# Designing a minibinder against a UBP-type domain

The target is a UBP-type domain-containing protein from Sporadotrichida.

Target sequence: MGGFAAVYPKTDCPHCVPENIKPLAEMIASGKKVTDPCTQCQVGGEVWLCLTCAEVHCSRYVEGHMALHNASEGHPLVFSFADFSYWCYICDSYVIHATLNHHKEGAAECFYKQKFGAESDADAIIQKMRESKHEPKDE

Starting binder sequence: QPIYFLILEFRVGKKAREFLEKNKDKIIEIFKKFIKNTPKDSRYIFNLRLTVKDIDDEDREEVKKIVEEIKEEVKKDNPKFRIVLIIHKLK

The predicted pose of the binder on its target:
């Protein structure tokens, strides 16, 4: 028999400061989409947006390129295009903080319509992540 | 107009479908209780994260159906409720 627990995001993460968060207007203007694949391996599924530099890299459950990005660049804050959570690598925790939302909107608010405007699309994204298929390199 | 987040994490062996079926009503109750304690007209993104030892396509589809039932039940009174299912397979 399995168990479960509710996880509530940490609300006092000290790394949620403006210096670690690129302006969302710049990320939107650059054409970021919730469907963007990992920049390094082009695999879709569970990918994260680095809030410091806007690079998109996959989670450790895919090929782990966002964890490598954190190890290399030291950028602590990421936003999931898959489930819209925020994570801090230094606190090793989900986070929520006023700085992530800015005065008007955070990443979750900015990308909300892309993600949930078509009611059924979220499940399809999760399914592709399970297959771990690469972009068609075999062509 | 903030978005409220709740994450339920499960570690389930080979019986993910049966586990969710048994706990469906409890999960719904947890979600509705959380929503009750937040401001009216809020938005919600709640995550179900399953870590499974093994899962085939048929079981994955059954799990998705149960999660859809949970979603529709909560949305009856909370049309801005959204749920995301993430399934991770243990390596």
């Amino acid at each position: 028999m399995g168990g479960f627990a509710a996880v509530y995001p940490k609300t006092d993460c000290p790394h949620c400061v403006p210096e670690n968060i690129k302006p969302l207007a710049e990320m939107i203007a650059s054409g970021k989409k919730v469907t963007d694949p990992c920049t390094q391996c082009q695999v879709g599924g569970e990918v994260w947006l680095c809030l410091t530099c806007a690079e998109v890299h996959c989670s450790r459950y895919v090929e782990g390129h966002m964890a490598l990005h954190n190890a290399s660049e030291g950028h602590p804050l990421v936003f999931s295009f898959a489930d819209f959570s925020y994570w801090c690598y230094i606190c090793d925790s989900y986070v929520i903080h006023a700085t992530l939302n800015h005065h008007k909107e955070g990443a979750a608010e900015c990308f909300y319509k892309q993600k949930f405007g078509a009611e059924s699309d979220a499940d399809a994204i999760i399914q592709k992540m399970r297959e771990s298929k690469h972009e068609p390199k075999d062509e | 107009q903030p978005i409220y987040f709740l994450i339920l994490e499960f570690r389930v062996g080979k019986k993910a479908r049966e586990f969710l079926e048994k706990n469906k009503d409890k999960i719904i109750e947890i979600f509705k209780k959380f929503i009750k304690n937040t401001p009216k007209d809020s938005r919600y993104i709640f995550n179900l994260r399953l870590t499974v030892k093994d899962i085939d396509d048929e079981d994955r589809e059954e799990v998705k159906k149960i999660v859809e039932e949970i979603k529709e039940e909560v949305k009856k009174d909370n049309p801005k409720f959204r749920i995301v299912l993430i399934i991770h397979k243990l390596k």

All structures and binding effects described here come from computation rather than experiment.

## The binder's strands and flanking helices

Q: What happens when the binder takes L6R, I7F and R82Y? Leu6 rests against target Tyr8. Ile7 pairs its backbone with target Val7 and touches target Tyr94, while Arg82 lies on target Phe116 and forms a salt bridge with target Glu119.

A: Predicted affinity falls sharply, so the starting design remains the reference. No reliable binding arrangement emerges. Added charge or bulk on the first strand may disturb backbone pairing, but any of the mutations could be responsible.

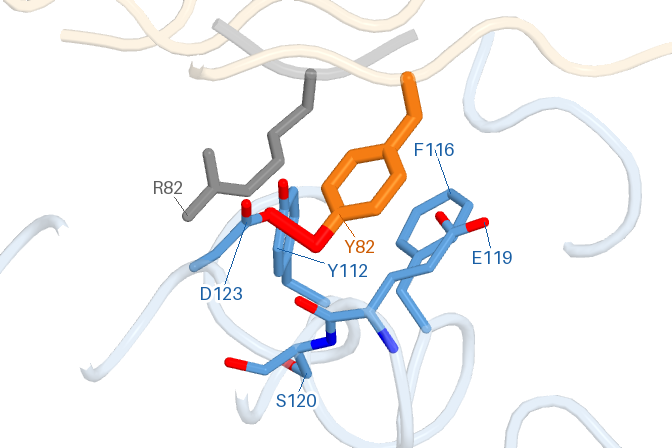
R82Y near target Tyr112, Phe116 and Glu119, with the old side chain gray, the new one orange and target residues blue. Only one of the repeated predictions is pictured each time, with dashes for its possible hydrogen bonds; a bond that most other predictions lack is treated as absent in the text.

Q: How do R11E, K75R and R82H fare? Binder Arg11 grazes target Gly2 and Gly3, Lys75 has no lasting contact, and Arg82 meets target Phe116 and Glu119.

A: The modelled interaction gets stronger, and this candidate becomes the reference. Binder His82 hydrogen-bonds to target Tyr112 and Glu119 and packs against Tyr112 and Phe116. Binder Arg75 brushes target Glu119, Glu11 has no stable partner, and the binder shifts, losing contact with target Tyr8. A compact, polar ring plausibly suits this aromatic and acidic patch, though histidine's contribution is not isolated.

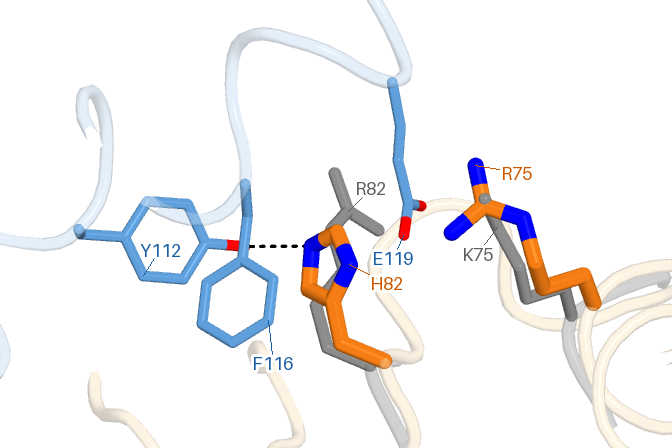
R82H and K75R with target Tyr112, Phe116 and Glu119.

Q: What about F5R and F19S? Binder Phe5 sits against target Phe84, and Phe19 covers target Gly2 and Gly3.

A: Predicted affinity hardly moves, and the reference stays. Binder Arg5 still touches target Phe84 and adds a hydrogen bond to its backbone, while Ser19 loses contact. Either neither ring is essential, or the new bond offsets a loss.

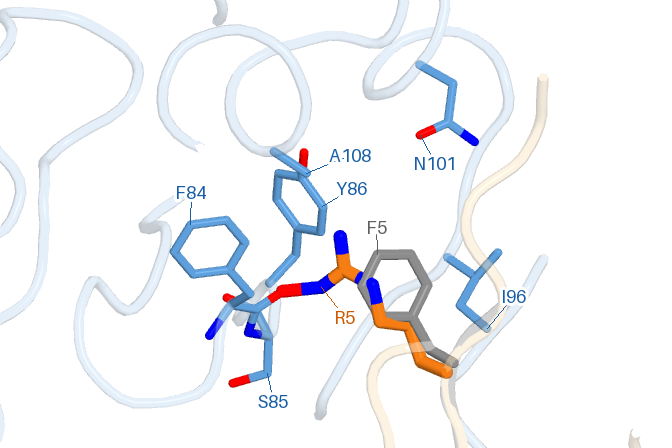
F5R beside target Phe84, Ser85 and Ile96.

Q: Do K22R and V84L, both conservative mutations, matter? Binder Lys22 skims target Met1, and Val84 nestles against target Asp83 and Phe116.

A: The pair is computed to be strongly unfavorable and is dropped. Binder Arg22 has no consistent contact, while Leu84 keeps valine's partners and adds target Phe84. The contacts do not explain the loss, though leucine may crowd the site or suit a strand less well than beta-branched valine.

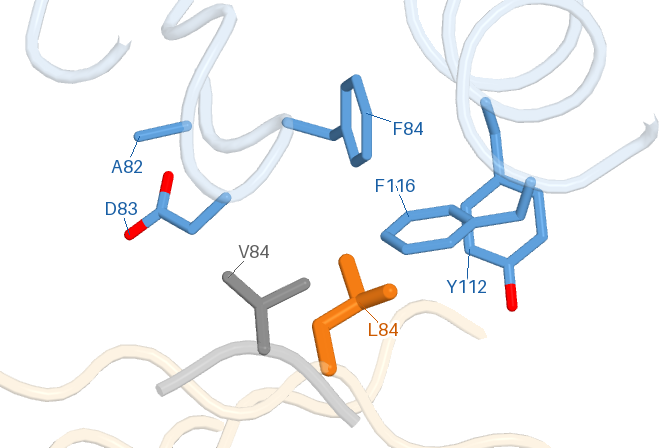
V84L among target Asp83, Phe84 and Phe116.

## Around target Asp83

Q: What follows from F19A and N47Y? Binder Phe19 lies over target Gly2 and Gly3, and Asn47 hydrogen-bonds to both the side chain and backbone of target Asp83.

A: The modelled interaction gets much weaker, with no dependable placement of the binder, so the reference stands. Since losing Phe19 is tolerated in the serine candidate, N47Y is the likelier cause. Tyrosine may be too large for this polar site.

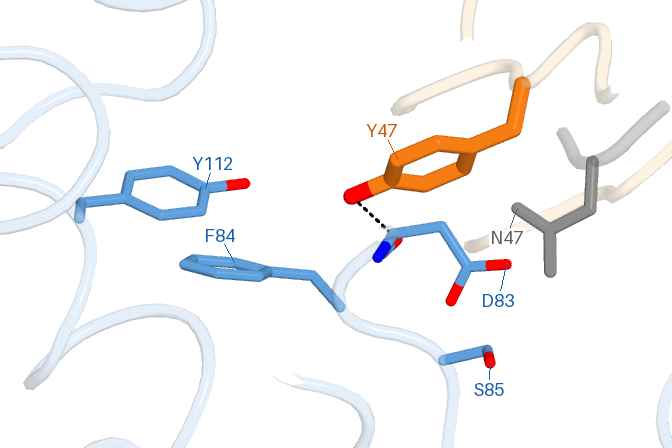
N47Y near target Asp83, Phe84 and Ser85.

Q: What do R49A and I86A do? Binder Arg49 forms salt bridges with target Glu46 and Asp83 and hydrogen-bonds to target Tyr94. Binder Ile86 leans on target Asp83.

A: Predicted affinity falls steeply, and neither mutation is kept. The binder finds no convincing position. Alanine cannot complement the acids and offers little packing surface, and either loss could matter.

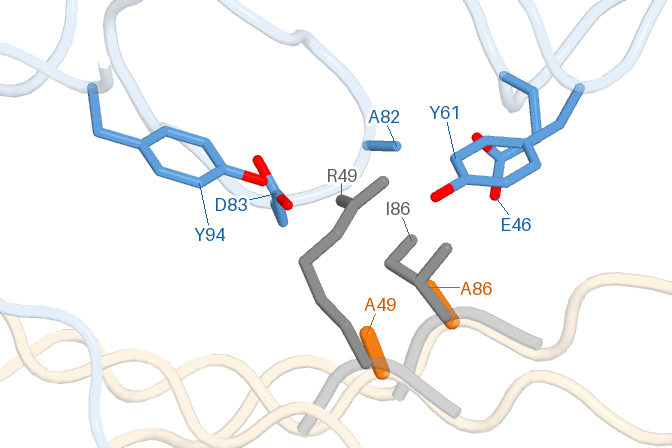
R49A and I86A with target Glu46, Asp83 and Tyr94.

## Target Phe4 and the opposite flank

Q: Where do I27L and R75K lead? Binder Ile27 has no regular target contact, and Arg75 just reaches target Glu119.

A: Computed binding is about level, leaving the reference in place. In a shifted complex, binder Leu27 meets target Phe4 and Lys75 meets target Ala122. Contacts come and go elsewhere and may cancel out.

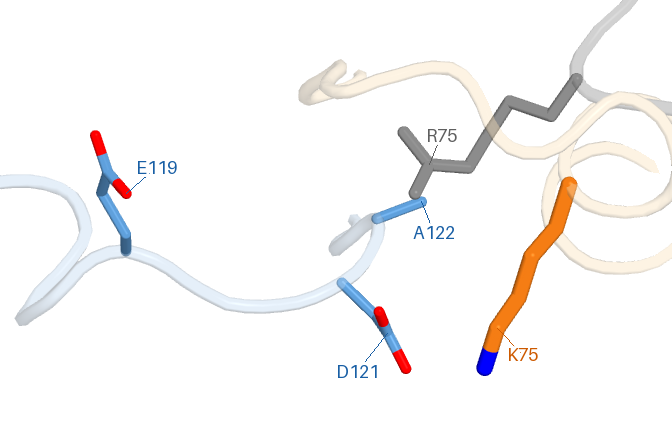
R75K near target Glu119, Asp121 and Ala122.

Q: And E9D with I30L? Binder Glu9 pairs its backbone with target Ala5 and touches target Val7, while Ile30 contacts target Phe4.

A: The modelled interaction is essentially unchanged, so the reference holds. Binder Asp9 only grazes target Val7, and Leu30 loses target Phe4. Binder Leu6 regains target Tyr8, which may help compensate.

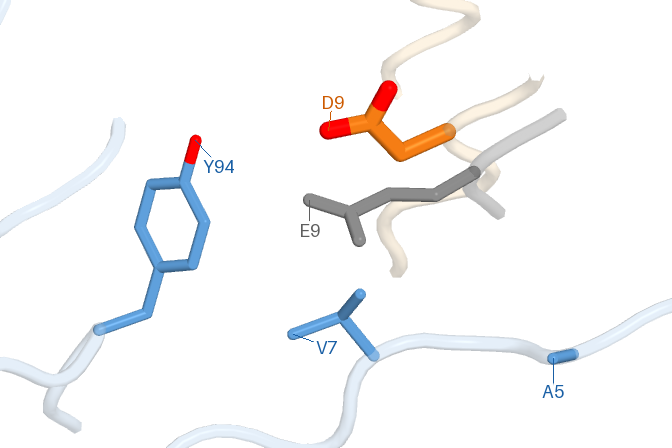
E9D alongside target Ala5, Val7 and Tyr94.

Q: What is the effect of F10L and I27K? Binder Phe10 packs against target Phe4, whereas Ile27 makes no sustained contact.

A: Predicted affinity falls a long way, and the candidate is set aside. Both new side chains touch target Phe4, but binder Asn23 and Lys26 no longer do. Removing an aromatic partner and bringing a charge near the ring could each disrupt this pocket.

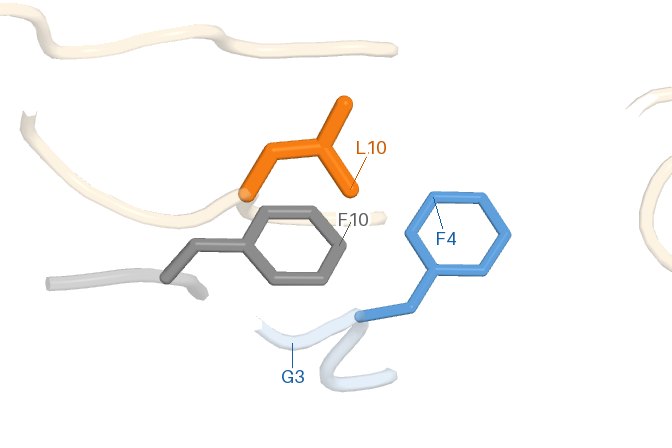
F10L next to target Gly3 and Phe4.

Q: How does the binder respond to R43N, H82W and H88Y? Its Arg43 forms a salt bridge with target Glu109 and lies on target Tyr112. His82 engages target Tyr112, Phe116 and Glu119, and His88 touches target Tyr61.

A: This set is computed to be highly unfavorable and goes no further. Binder Asn43 scarcely reaches target Tyr112, and Trp82 trades histidine's partners for target Ile125. Binder Tyr88 hydrogen-bonds to target Glu46, but the complex shifts and binder Arg49 loses its salt bridge there. The lost polar interactions probably outweigh the new contacts.

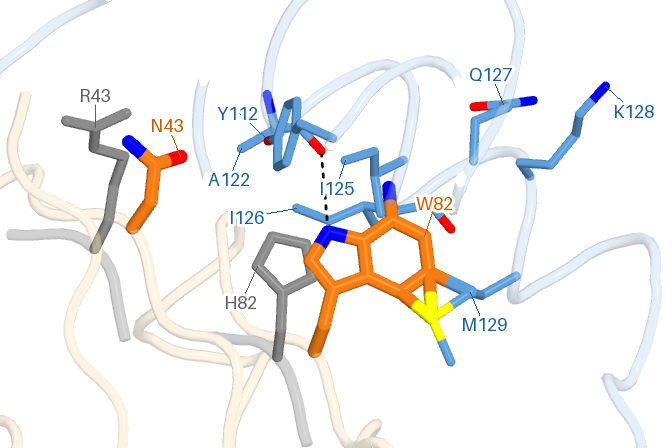
H82W and R43N with target Tyr112, Ala122 and Ile125.

Q: What comes of I27M, I45M and K71R? Binder Ile27 has no fixed partner, Ile45 sits among target Phe84, Tyr112 and Phe116, and Lys71 forms a salt bridge with target Glu119.

A: The modelled interaction gets far weaker, and the reference is retained. Binder Met27 reaches target Phe4 and Met45 keeps the aromatic contacts, but Arg71 loses the salt bridge and Arg43 leaves target Tyr112. Those losses, or methionine's flexibility, may account for the decline.

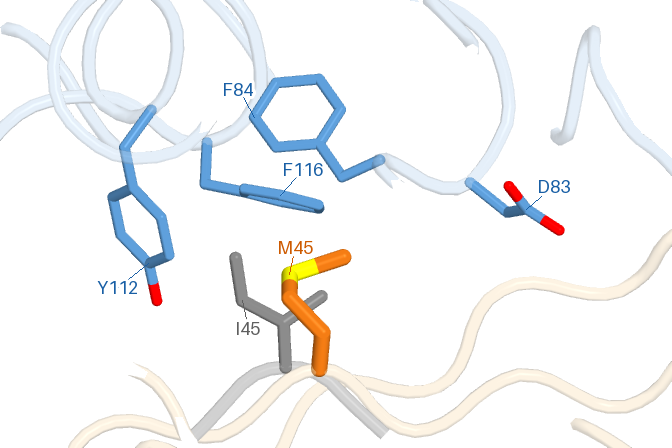
I45M among target Phe84, Tyr112 and Phe116.

## The paired strands and the acidic patch

Q: What happens with E9K and N47T? Binder Glu9 runs alongside target Ala5 and Val7, and Asn47 hydrogen-bonds to the backbone and side chain of target Asp83.

A: Predicted affinity rises, making this the new reference. Binder Lys9 preserves glutamate's contacts, while Thr47 keeps only the side-chain hydrogen bond and packing with target Asp83. The binder shifts, and its Arg49 lets go of target Tyr94. The contacts offer no clear explanation, but threonine favors strands, and added positive charge may suit the nearby acids.

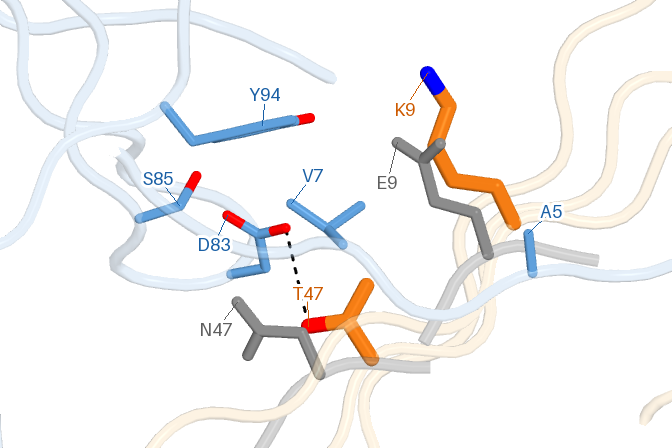
E9K and N47T with target Ala5, Val7 and Asp83.

Q: Do P79Y and H88M make a difference? Binder Pro79 is in a loop without persistent target contact, and His88 rests on target Tyr61.

A: Predicted affinity stays much the same, as does the reference. Binder Tyr79 also finds no partner, while Met88 touches target Tyr61 and Met129 in a shifted complex. Packing at position 88 apparently does not require histidine.

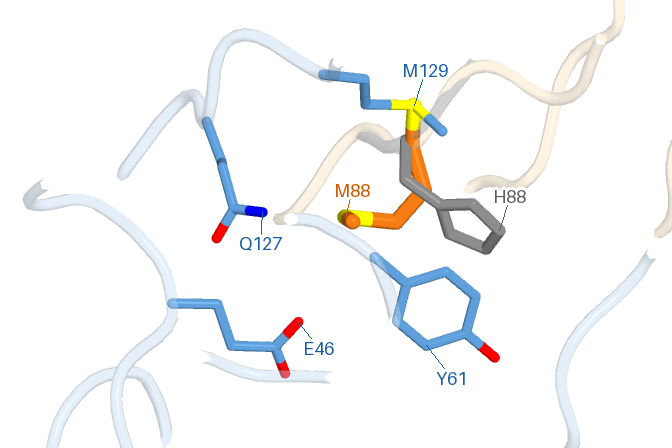
H88M near target Tyr61 and Met129, with the old binder overlaid on the new pose.

Q: What if H88M comes with R49Y instead? Binder His88 touches target Tyr61, and Arg49 bridges target Glu46 and Asp83.

A: The pairing is computed to be very unfavorable and is discarded. Binder Met88 stays on target Tyr61, while Tyr49 touches that ring and hydrogen-bonds to target Glu46. The salt bridges vanish, binder Thr47 loses its hydrogen bond, and Lys9 approaches the like-charged target Arg60. With H88M tolerated earlier, losing arginine's charge is the probable cause, consistent with the R49A candidate.

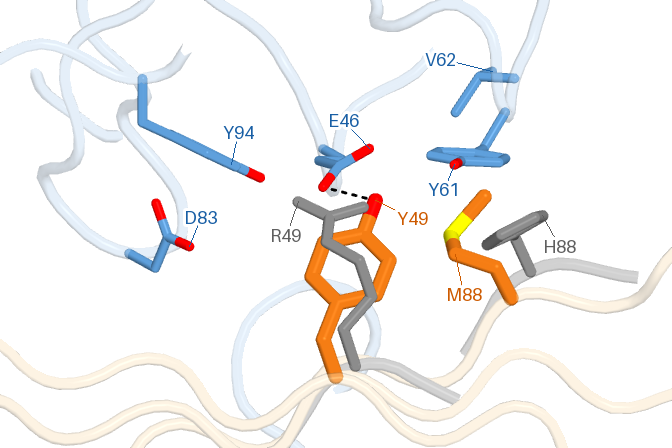
R49Y and H88M with target Glu46, Tyr61 and Asp83.

## The interface rim and beyond

Q: How do E11Y and N23D perform? Binder Glu11 lightly contacts target Gly3, and Asn23 sits against target Phe4.

A: The modelled interaction shows little change, so neither is adopted. After a shift, binder Tyr11 pairs its backbone with target Gly3, and Asp23 and Ile27 both touch target Phe4. These rim positions seem permissive.

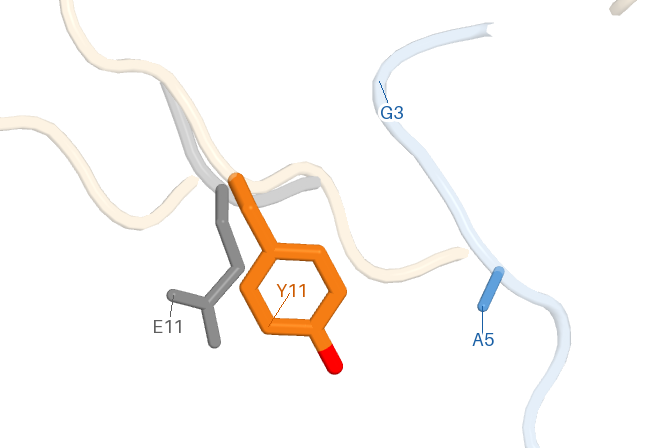
E11Y near target Gly3 and Ala5, with the old binder superimposed on the new pose.

Q: What about Y4Q and I83A? Neither binder Tyr4 nor Ile83 has a lasting target contact.

A: The modelled interaction gets stronger, and both mutations enter the reference. The new residues also lack stable target partners, but the binder resettles: its Ile27 meets target Phe4, Ile45 regains target Tyr112, and Arg49 again hydrogen-bonds to target Tyr94. The benefit is presumably indirect, through how the strands sit.

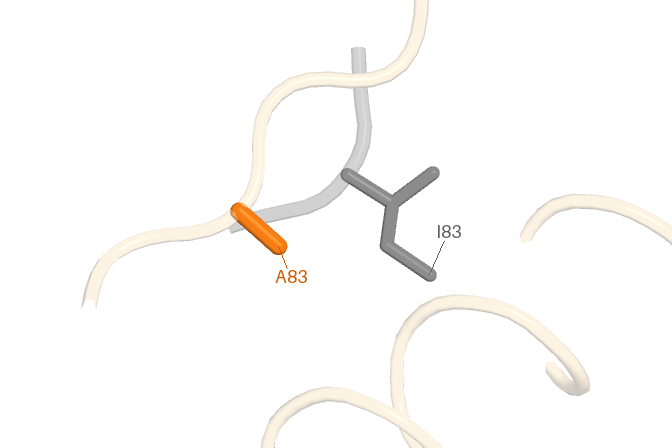
I83A, with no target residue close enough to be drawn.

## What this target wants

That last candidate is the best overall, carrying Y4Q, E9K, R11E, N47T, K75R, R82H and I83A. Its predicted affinity is far above the start's, and its interface is modelled with confidence.

Final binder sequence: QPIQFLILKFEVGKKAREFLEKNKDKIIEIFKKFIKNTPKDSRYIFTLRLTVKDIDDEDREEVKKIVEEIKEEVRKDNPKFHAVLIIHKLK

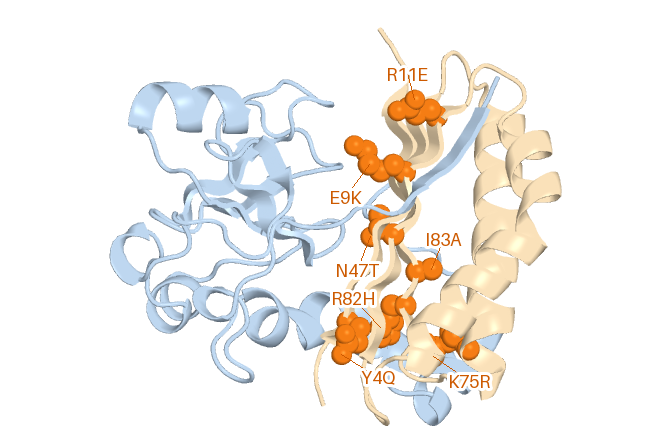
The final complex, with the target pale blue, the binder pale orange and mutated side chains as orange spheres.

The predictions favor a binder strand whose positions 7, 9 and 11 pair with the backbone of target Val7, Ala5 and Gly3, with binder Phe10 and the first helix enclosing target Phe4. Around target Asp83, they favor a small polar residue at binder position 47 and arginine at 49, which also reaches target Glu46.

The target's aromatic patch of Phe84, Tyr112 and Phe116 appears to prefer beta-branched binder residues, Ile45 and Val84. At its border, binder His82 and Lys71 engage target Glu119, and binder Arg43 engages target Glu109.

Although the mutations come in groups, the predictions argue against removing these salt bridges, placing large aromatics at binder positions 47 or 82, or swapping the central packing residues even for similar ones. Binder positions 5, 19, 23 and 88 look more forgiving.